Designing a nanobody against a mycobacterial DUF4145 protein

The target is a DUF4145 domain-containing protein from Mycobacteriaceae, possibly just one domain of it. Its site is a largely helical surface together with the C-terminal tail.

Target sequence: MTEESTRSKMPISYSELALLEPKAAVLLMFNHLEGLLKRSFKHQYPDERQPDNVAALTKKLVSKGVIDARLKGRLDDLRERRNRIAHDDPRVTHQEADHYFNSLGDALHELTHTSLYR

Starting nanobody, 121 residues: EVQLVESGGGLVQAGGSLRLSCAASGRTFGIYDMGWFRQAPGKERTFVARIFIFNDSTYYADSVKGRFTISRDNAKNTVYLQMNSLKPEDTAIYYCAAINPFSSSDRVDYWGQGTQVTVSS

The predicted pose of the binder on its target:
Amino acid sequence: MTEESTRSKMPISYSELALLEPKAAVLLMFNHLEGLLKRSFKHQYPDERQPDNVAALTKKLVSKGVIDARLKGRLDDLRERRNRIAHDDPRVTHQEADHYFNSLGDALHELTHTSLYR
Amino acid sequence: EVQLVESGGGLVQAGGSLRLSCAASGRTFGIYDMGWFRQAPGKERTFVARIFIFNDSTYYADSVKGRFTISRDNAKNTVYLQMNSLKPEDTAIYYCAAINPFSSSDRVDYWGQGTQVTVSS
């Protein structure tokens, strides 16, 4: 079933990465959400200056009425958890990574109902 | 609302080919992994193929590997399933799926309505 060594470079899904490297998975997954938000902002508001980071971006989305305070709070919690992991280098269990992933997934799902993706 | 609309199903002889299409509404195409699942009569819906959003890598069920190819066209917000060397056991309703790229359980957030593929011997 395994293919040649060149296919050993096939990408690992976030689910697989969470099992193997929970801390790395959290850091990488948040960076992907950040990238999605930045691309979506540029697409929706091509003539505006791109915010420098996700905290500034979400603050601007609230001021534009695109997301509400509750969704911003959810995104802020995800960002702050990623920052604690990056700065404090704690142990991260597979269960904690799974919870984080599902929270990211829920945030993404809510974002699809906003004007940013409609 | 996010909507996925499949097309391209039909009746085909064993050994033949079909290409399924799935058009995605809105801009969700660029934020979800896209995939295909299928459901044979009386059976559970099962995974067929997935294309990952961040790097366009692909993954296939063993039963279709080498015969089916998933691809996408970003300009048309459409994902395709090219099905070659079709067998009677490929007969099923084929469903397009928007797969949450962050979920640890490979959760499908949106399903299409399905398109019937029937492979006769």

Residues are numbered sequentially along each chain, not by an antibody scheme. All structures here are modeled, and every effect on binding is a prediction rather than a measurement. Each design mutates the incumbent, the best nanobody so far.

1. What does D109Q do in CDR3? Predicted affinity is lower, and the starting design remains the incumbent. Asp109 rests against the target's His109, while the neutral Gln hydrogen-bonds to it. The binder's Phe54 and Phe102 lose touch with target Leu36, however, which may outweigh the new bond.

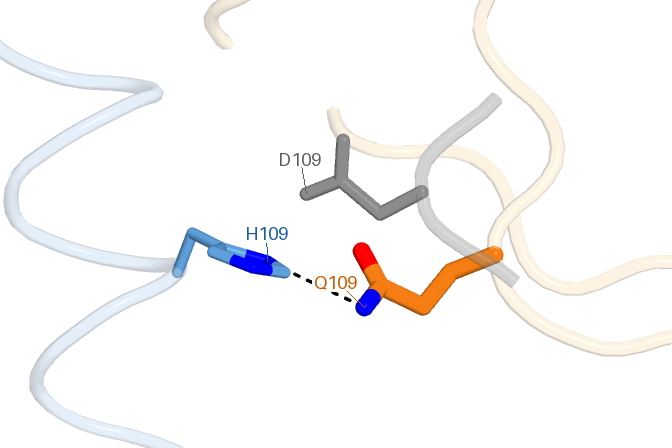
D109Q beside target His109, with the old side chain gray, the new one orange and target residues blue. Here and below, any dashes link polar atoms that lie close in one sampled model; some don't hold up in repeat predictions, and the text doesn't count them.

2. How does Y110H fare in CDR3? Predicted affinity is far lower, and the mutation is dropped. Tyr110 lies against the target's His109 and hydrogen-bonds to its Thr112. His is shorter and may be unable to do both, though the model finds no reliable binding arrangement to inspect.

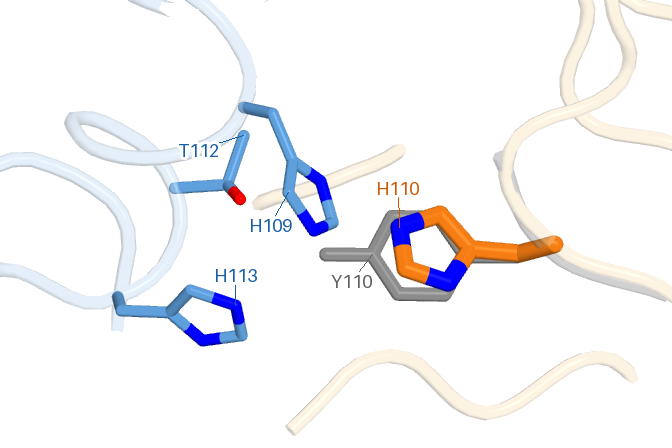
Y110H overlaid on the incumbent's pose, with target His109, Thr112 and His113.

3. What about G30L in CDR1? Predicted affinity is higher, making this design the incumbent. Gly30 only grazes the target. Leu reaches target Ser40, His43 and Tyr117, and its backbone hydrogen-bonds to Arg39, while the binder's Arg27 gains bonds to the tail's backbone. The added side chain seems to fill unused space and settle the loop.

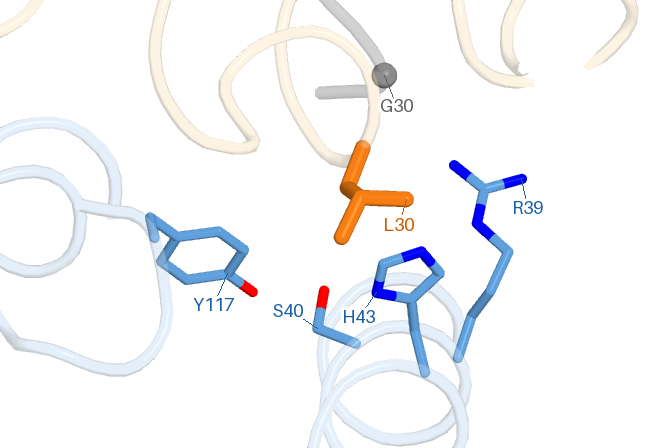
G30L with target Arg39, Ser40, His43 and Tyr117.

4. What happens with Y32I in CDR1 and S57R in CDR2? Together they give far lower predicted affinity, and neither is kept. Tyr32 touches the target's Leu108 and Thr112 and hydrogen-bonds to its His109, a bond Ile's side chain cannot make. Arg adds bulk and charge where Ser57 meets target Pro11. The model cannot place this design with confidence, and either mutation could be responsible.

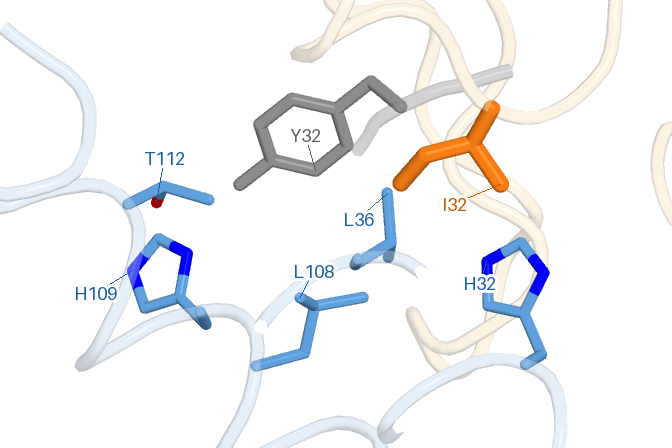
Y32I with target His32, Leu36, Leu108, His109 and Thr112.

5. How does S103D affect CDR3? Predicted affinity falls, so Ser stays. Both side chains merely brush the target's Phe101 and Asn102. Elsewhere, the binder's Ser104 gains a backbone bond to that Asn102, and its Tyr32 loses the bond to target His109. These contacts offer no clear explanation.

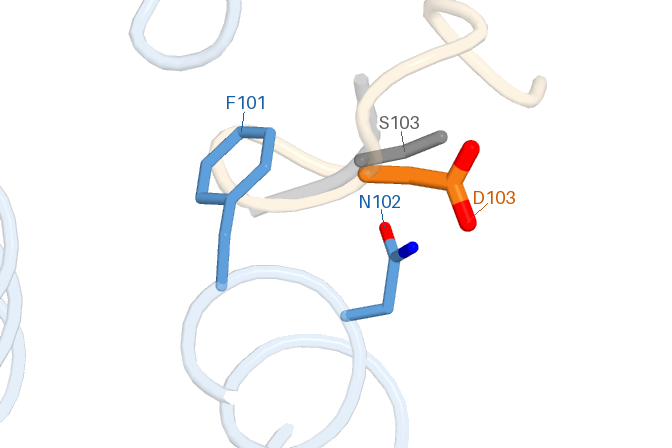
S103D near target Phe101 and Asn102.

6. Does N55D in CDR2 make a difference? Predicted affinity is about the same, and the incumbent stands. Asn and Asp both make only glancing contact with target Pro11, so the new charge probably has little to act on.

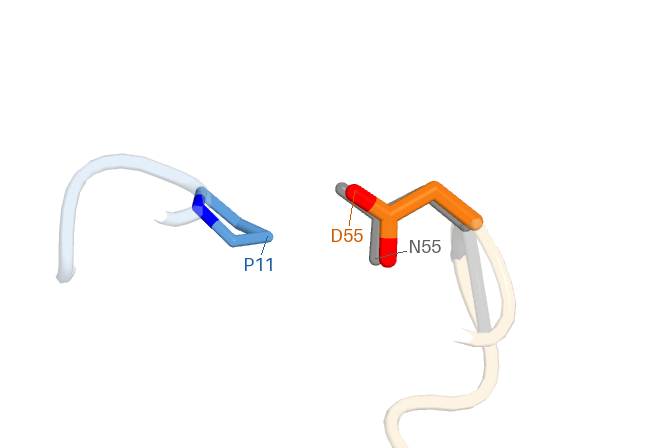
N55D near target Pro11.

7. What comes of pairing S57I in CDR2 with R107N in CDR3? Predicted affinity is much lower, and both are discarded. Ile puts a branched, nonpolar group where Ser57 touches target Pro11, and neutral Asn cannot reproduce Arg107's salt bridge with target Asp106. Losing that bridge is a plausible cause, but the mutations are not separated and no dependable complex emerges.

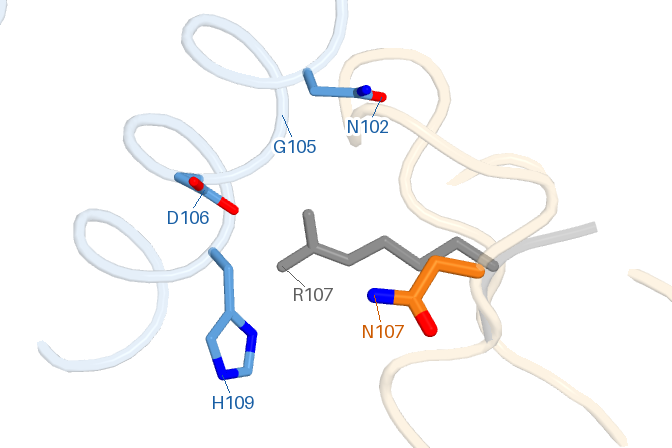
R107N overlaid on the incumbent's pose, with target Asn102, Gly105, Asp106 and His109.

8. What is the effect of F102W in CDR3? Predicted affinity drops sharply, and Phe is retained. Phe102 sits in a largely hydrophobic pocket formed by the target's Met29, His32, Leu33, Leu36, Phe101, Leu104, Gly105 and Leu108. Trp's double ring is probably too large for it, although the model leaves this design's placement uncertain.

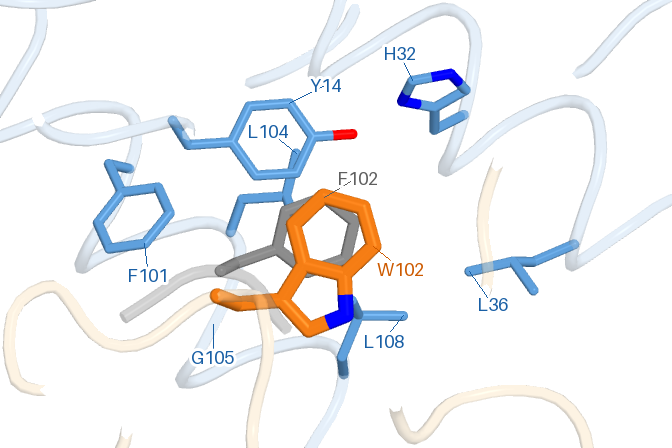
F102W with target Tyr14, His32, Leu36, Phe101, Leu104, Gly105 and Leu108.

9. How does T28I play out in CDR1? The design has higher predicted affinity and becomes the incumbent. Thr28 now only skims target Tyr117, whereas Ile settles against target Thr112. Its larger nonpolar surface likely covers that threonine's methyl group better.

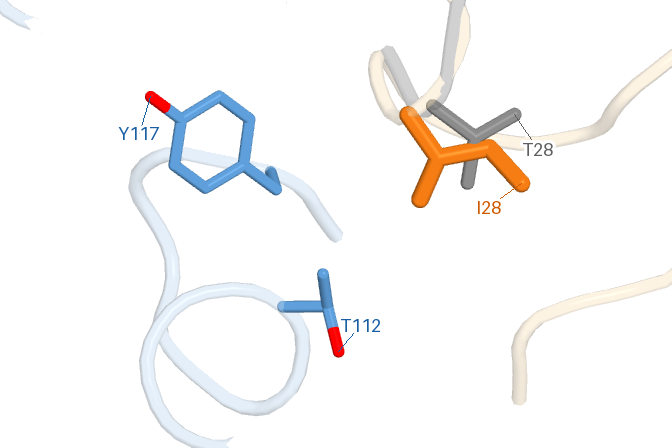
T28I with target Thr112 and Tyr117.

10. What do I31V in CDR1 and S104M in CDR3 do together? Predicted affinity is higher, and both enter the incumbent. Val keeps Ile31's contacts with target Leu36, Leu108 and Tyr117 but gives up Thr112. Ser104 hardly reaches target Ser15, while the long, flexible Met lies across Ser15, Asp98, Phe101 and Asn102, with a backbone hydrogen bond to the last. That coverage may explain the gain, but neither mutation is tested alone.

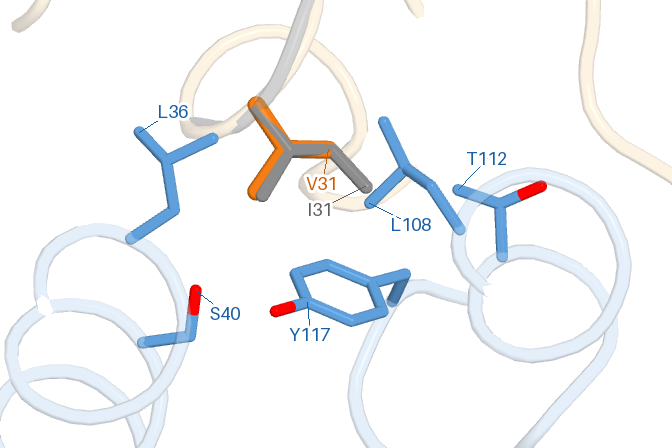
I31V with target Leu36, Ser40, Leu108, Thr112 and Tyr117.

11. What follows from P101I in CDR3? Predicted affinity is lower, so Pro stays. Pro101 sits against target Leu108, whereas Ile only grazes target Tyr14 and Leu36. The binder's Met104 also loses its hold on target Asn102, suggesting that proline's rigid ring helps shape the loop.

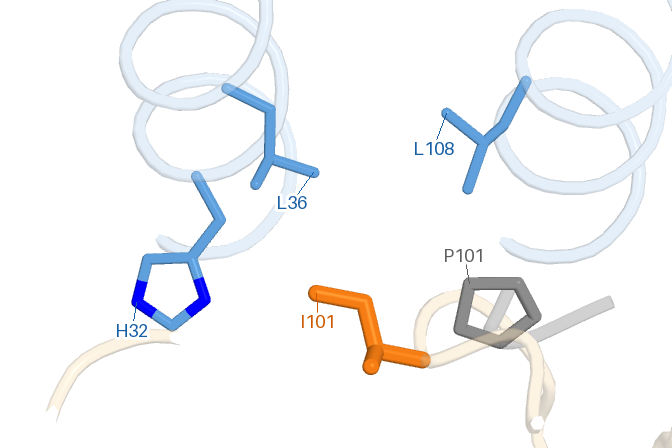
P101I with target His32, Leu36 and Leu108.

12. What does N55D do in CDR2 of the current incumbent? Predicted affinity is again essentially unchanged, and the mutation is not adopted. Neither Asn nor Asp keeps a lasting contact with the target, as expected of a peripheral position.

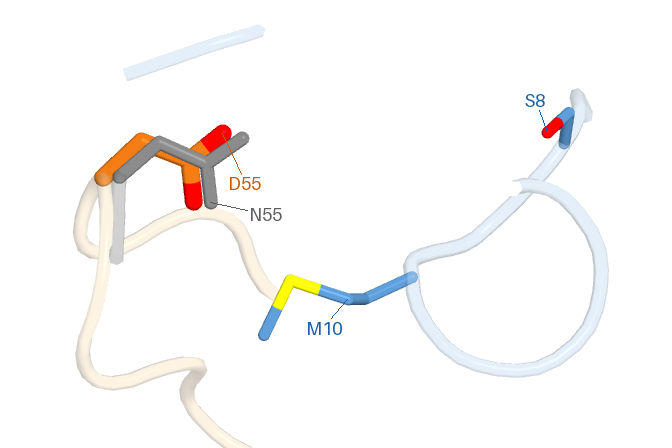
N55D with target Ser8 and Met10.

13. How about L30F in CDR1 with D109E in CDR3? The pair has far lower predicted affinity and is set aside. Phe loses Leu30's contacts with target Arg39, Ser40 and His43, while Glu keeps Asp109's contact with target His109 and adds a hydrogen bond. The nanobody shifts, and its Arg27 loses bonds to the tail. The rigid ring may fit poorly, but Glu could share the blame.

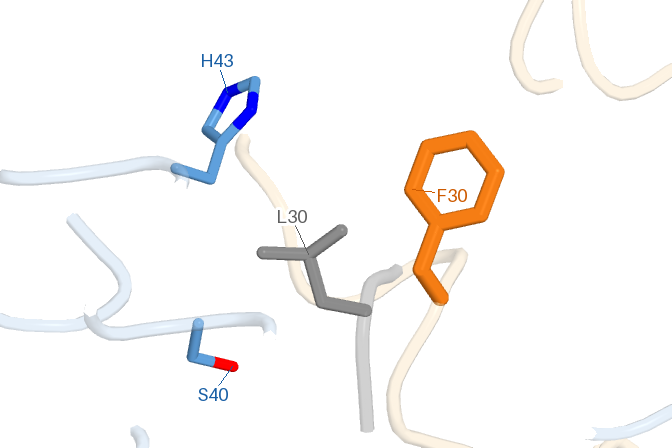
L30F with target Ser40 and His43.

14. How does F102L fare in CDR3? Predicted affinity is lower, leaving the incumbent in place. Leu keeps most of Phe102's pocket contacts but misses target Gly105, and the binder's Met104 lets go of target Asn102. Taken with the Trp result, this suggests a pocket sized for a single flat ring.

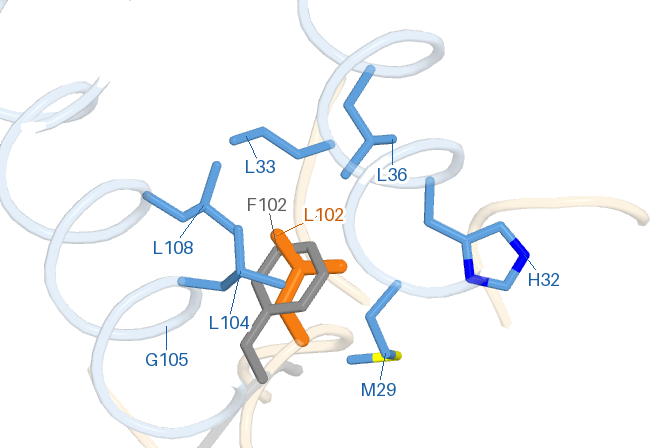
F102L among target Met29, His32, Leu33, Leu36, Leu104, Gly105 and Leu108.

15. What does Y110S bring to CDR3? It lowers predicted affinity and is not kept. Ser loses Tyr110's packing against target His109 and Thr112, along with the hydrogen bond to Thr112. Since His also falls short, tyrosine's combination of ring and distant hydroxyl seems to matter.

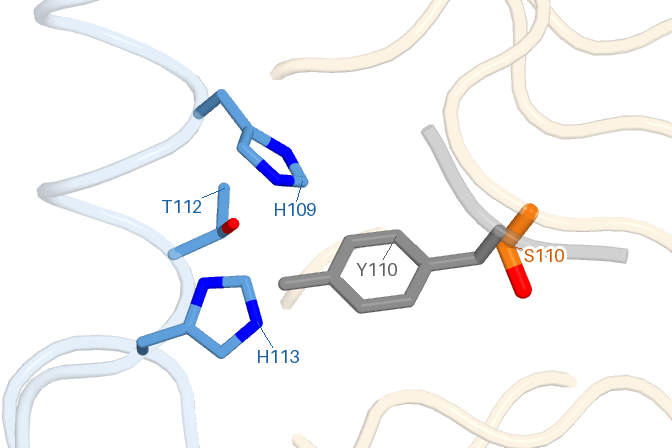
Y110S with target His109, Thr112 and His113.

16. What results from V31P in CDR1 plus R107L in CDR3? Predicted affinity is far lower, and the incumbent holds. Pro retains Val31's contacts, but the nanobody shifts and its Leu30 loses the backbone bond to target Arg39. Leu at 107 forfeits the salt bridge with target Asp106. Either a distorted CDR1 or the missing charge could account for the loss.

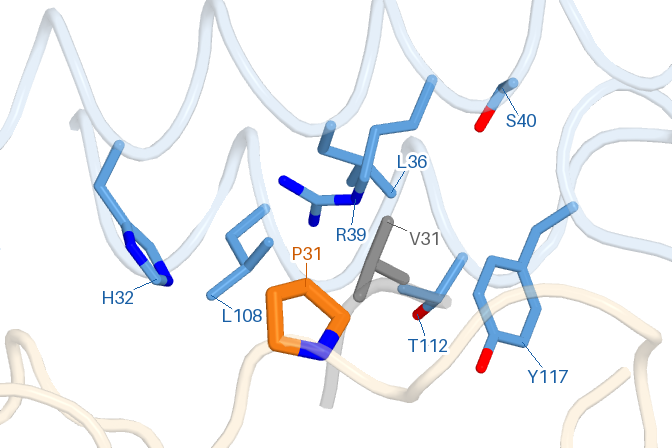
V31P with target His32, Leu36, Arg39, Ser40, Leu108, Thr112 and Tyr117.

17. How do R27V in CDR1 and M104H in CDR3 combine? Predicted affinity is lower, and neither carries forward. Val keeps Arg27's contacts with target Tyr117 but loses His43 and the hydrogen bonds to Gln44 and the backbone of Ser115, Leu116 and Arg118. His at 104 hydrogen-bonds to target Ser15 and Asp98 but gives up Met's contact with Asn102. The lost arginine network is a likely cost, though it is not isolated.

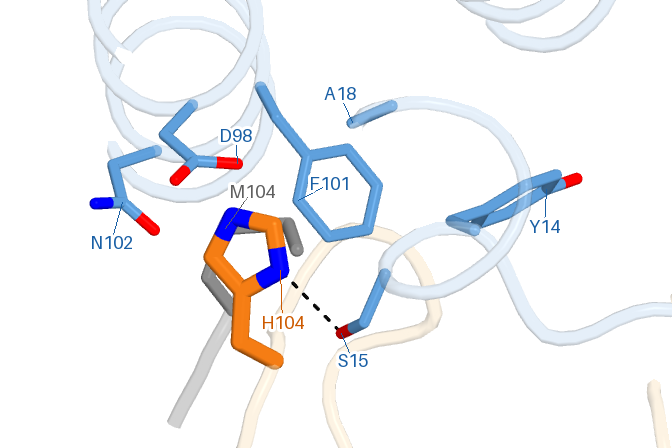
M104H with target Tyr14, Ser15, Ala18, Asp98, Phe101 and Asn102.

The best design overall is design 10, carrying T28I, G30L, I31V and S104M. Its predicted affinity is far higher than the starting nanobody's, and its interface is modeled with confidence.

Final sequence: EVQLVESGGGLVQAGGSLRLSCAASGRIFLVYDMGWFRQAPGKERTFVARIFIFNDSTYYADSVKGRFTISRDNAKNTVYLQMNSLKPEDTAIYYCAAINPFSMSDRVDYWGQGTQVTVSS

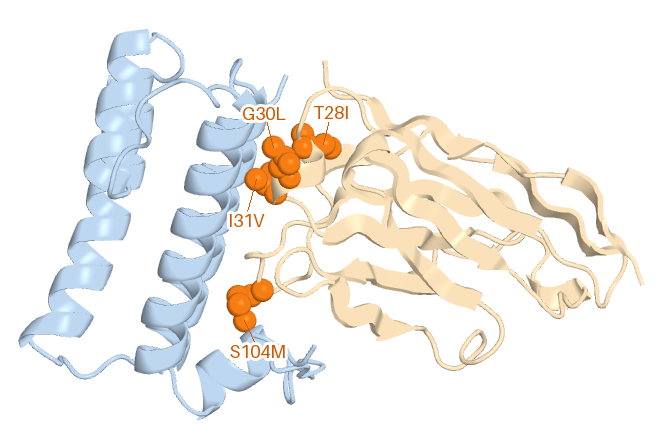
The final complex, with the target pale blue, the nanobody pale orange and side chains that differ from the start as orange spheres.

What does this target want from a binder? In CDR3, the predictions favor Phe102 in the hydrophobic pocket, a rigid Pro101 beside it, and Tyr110 against target His109 and Thr112. In CDR1 they favor medium-sized aliphatic side chains, with Ile28 on target Thr112 and Leu30 against target Ser40 and His43. Val31 and Met104 are supported as a pair. Arg27's bonds to the tail, Arg107's salt bridge and Tyr32's ring look worth keeping, though each is changed only alongside another mutation. In CDR2, Phe54 covers target Tyr14, His32 and Leu36 but is never varied, while position 55 accepts Asn or Asp.

The predictions argue against Trp or Leu at binder position 102, Ile at 101, Asp at 103, Gln at 109 and smaller residues at 110. They also warn against trusting a new hydrogen bond when packing elsewhere is lost.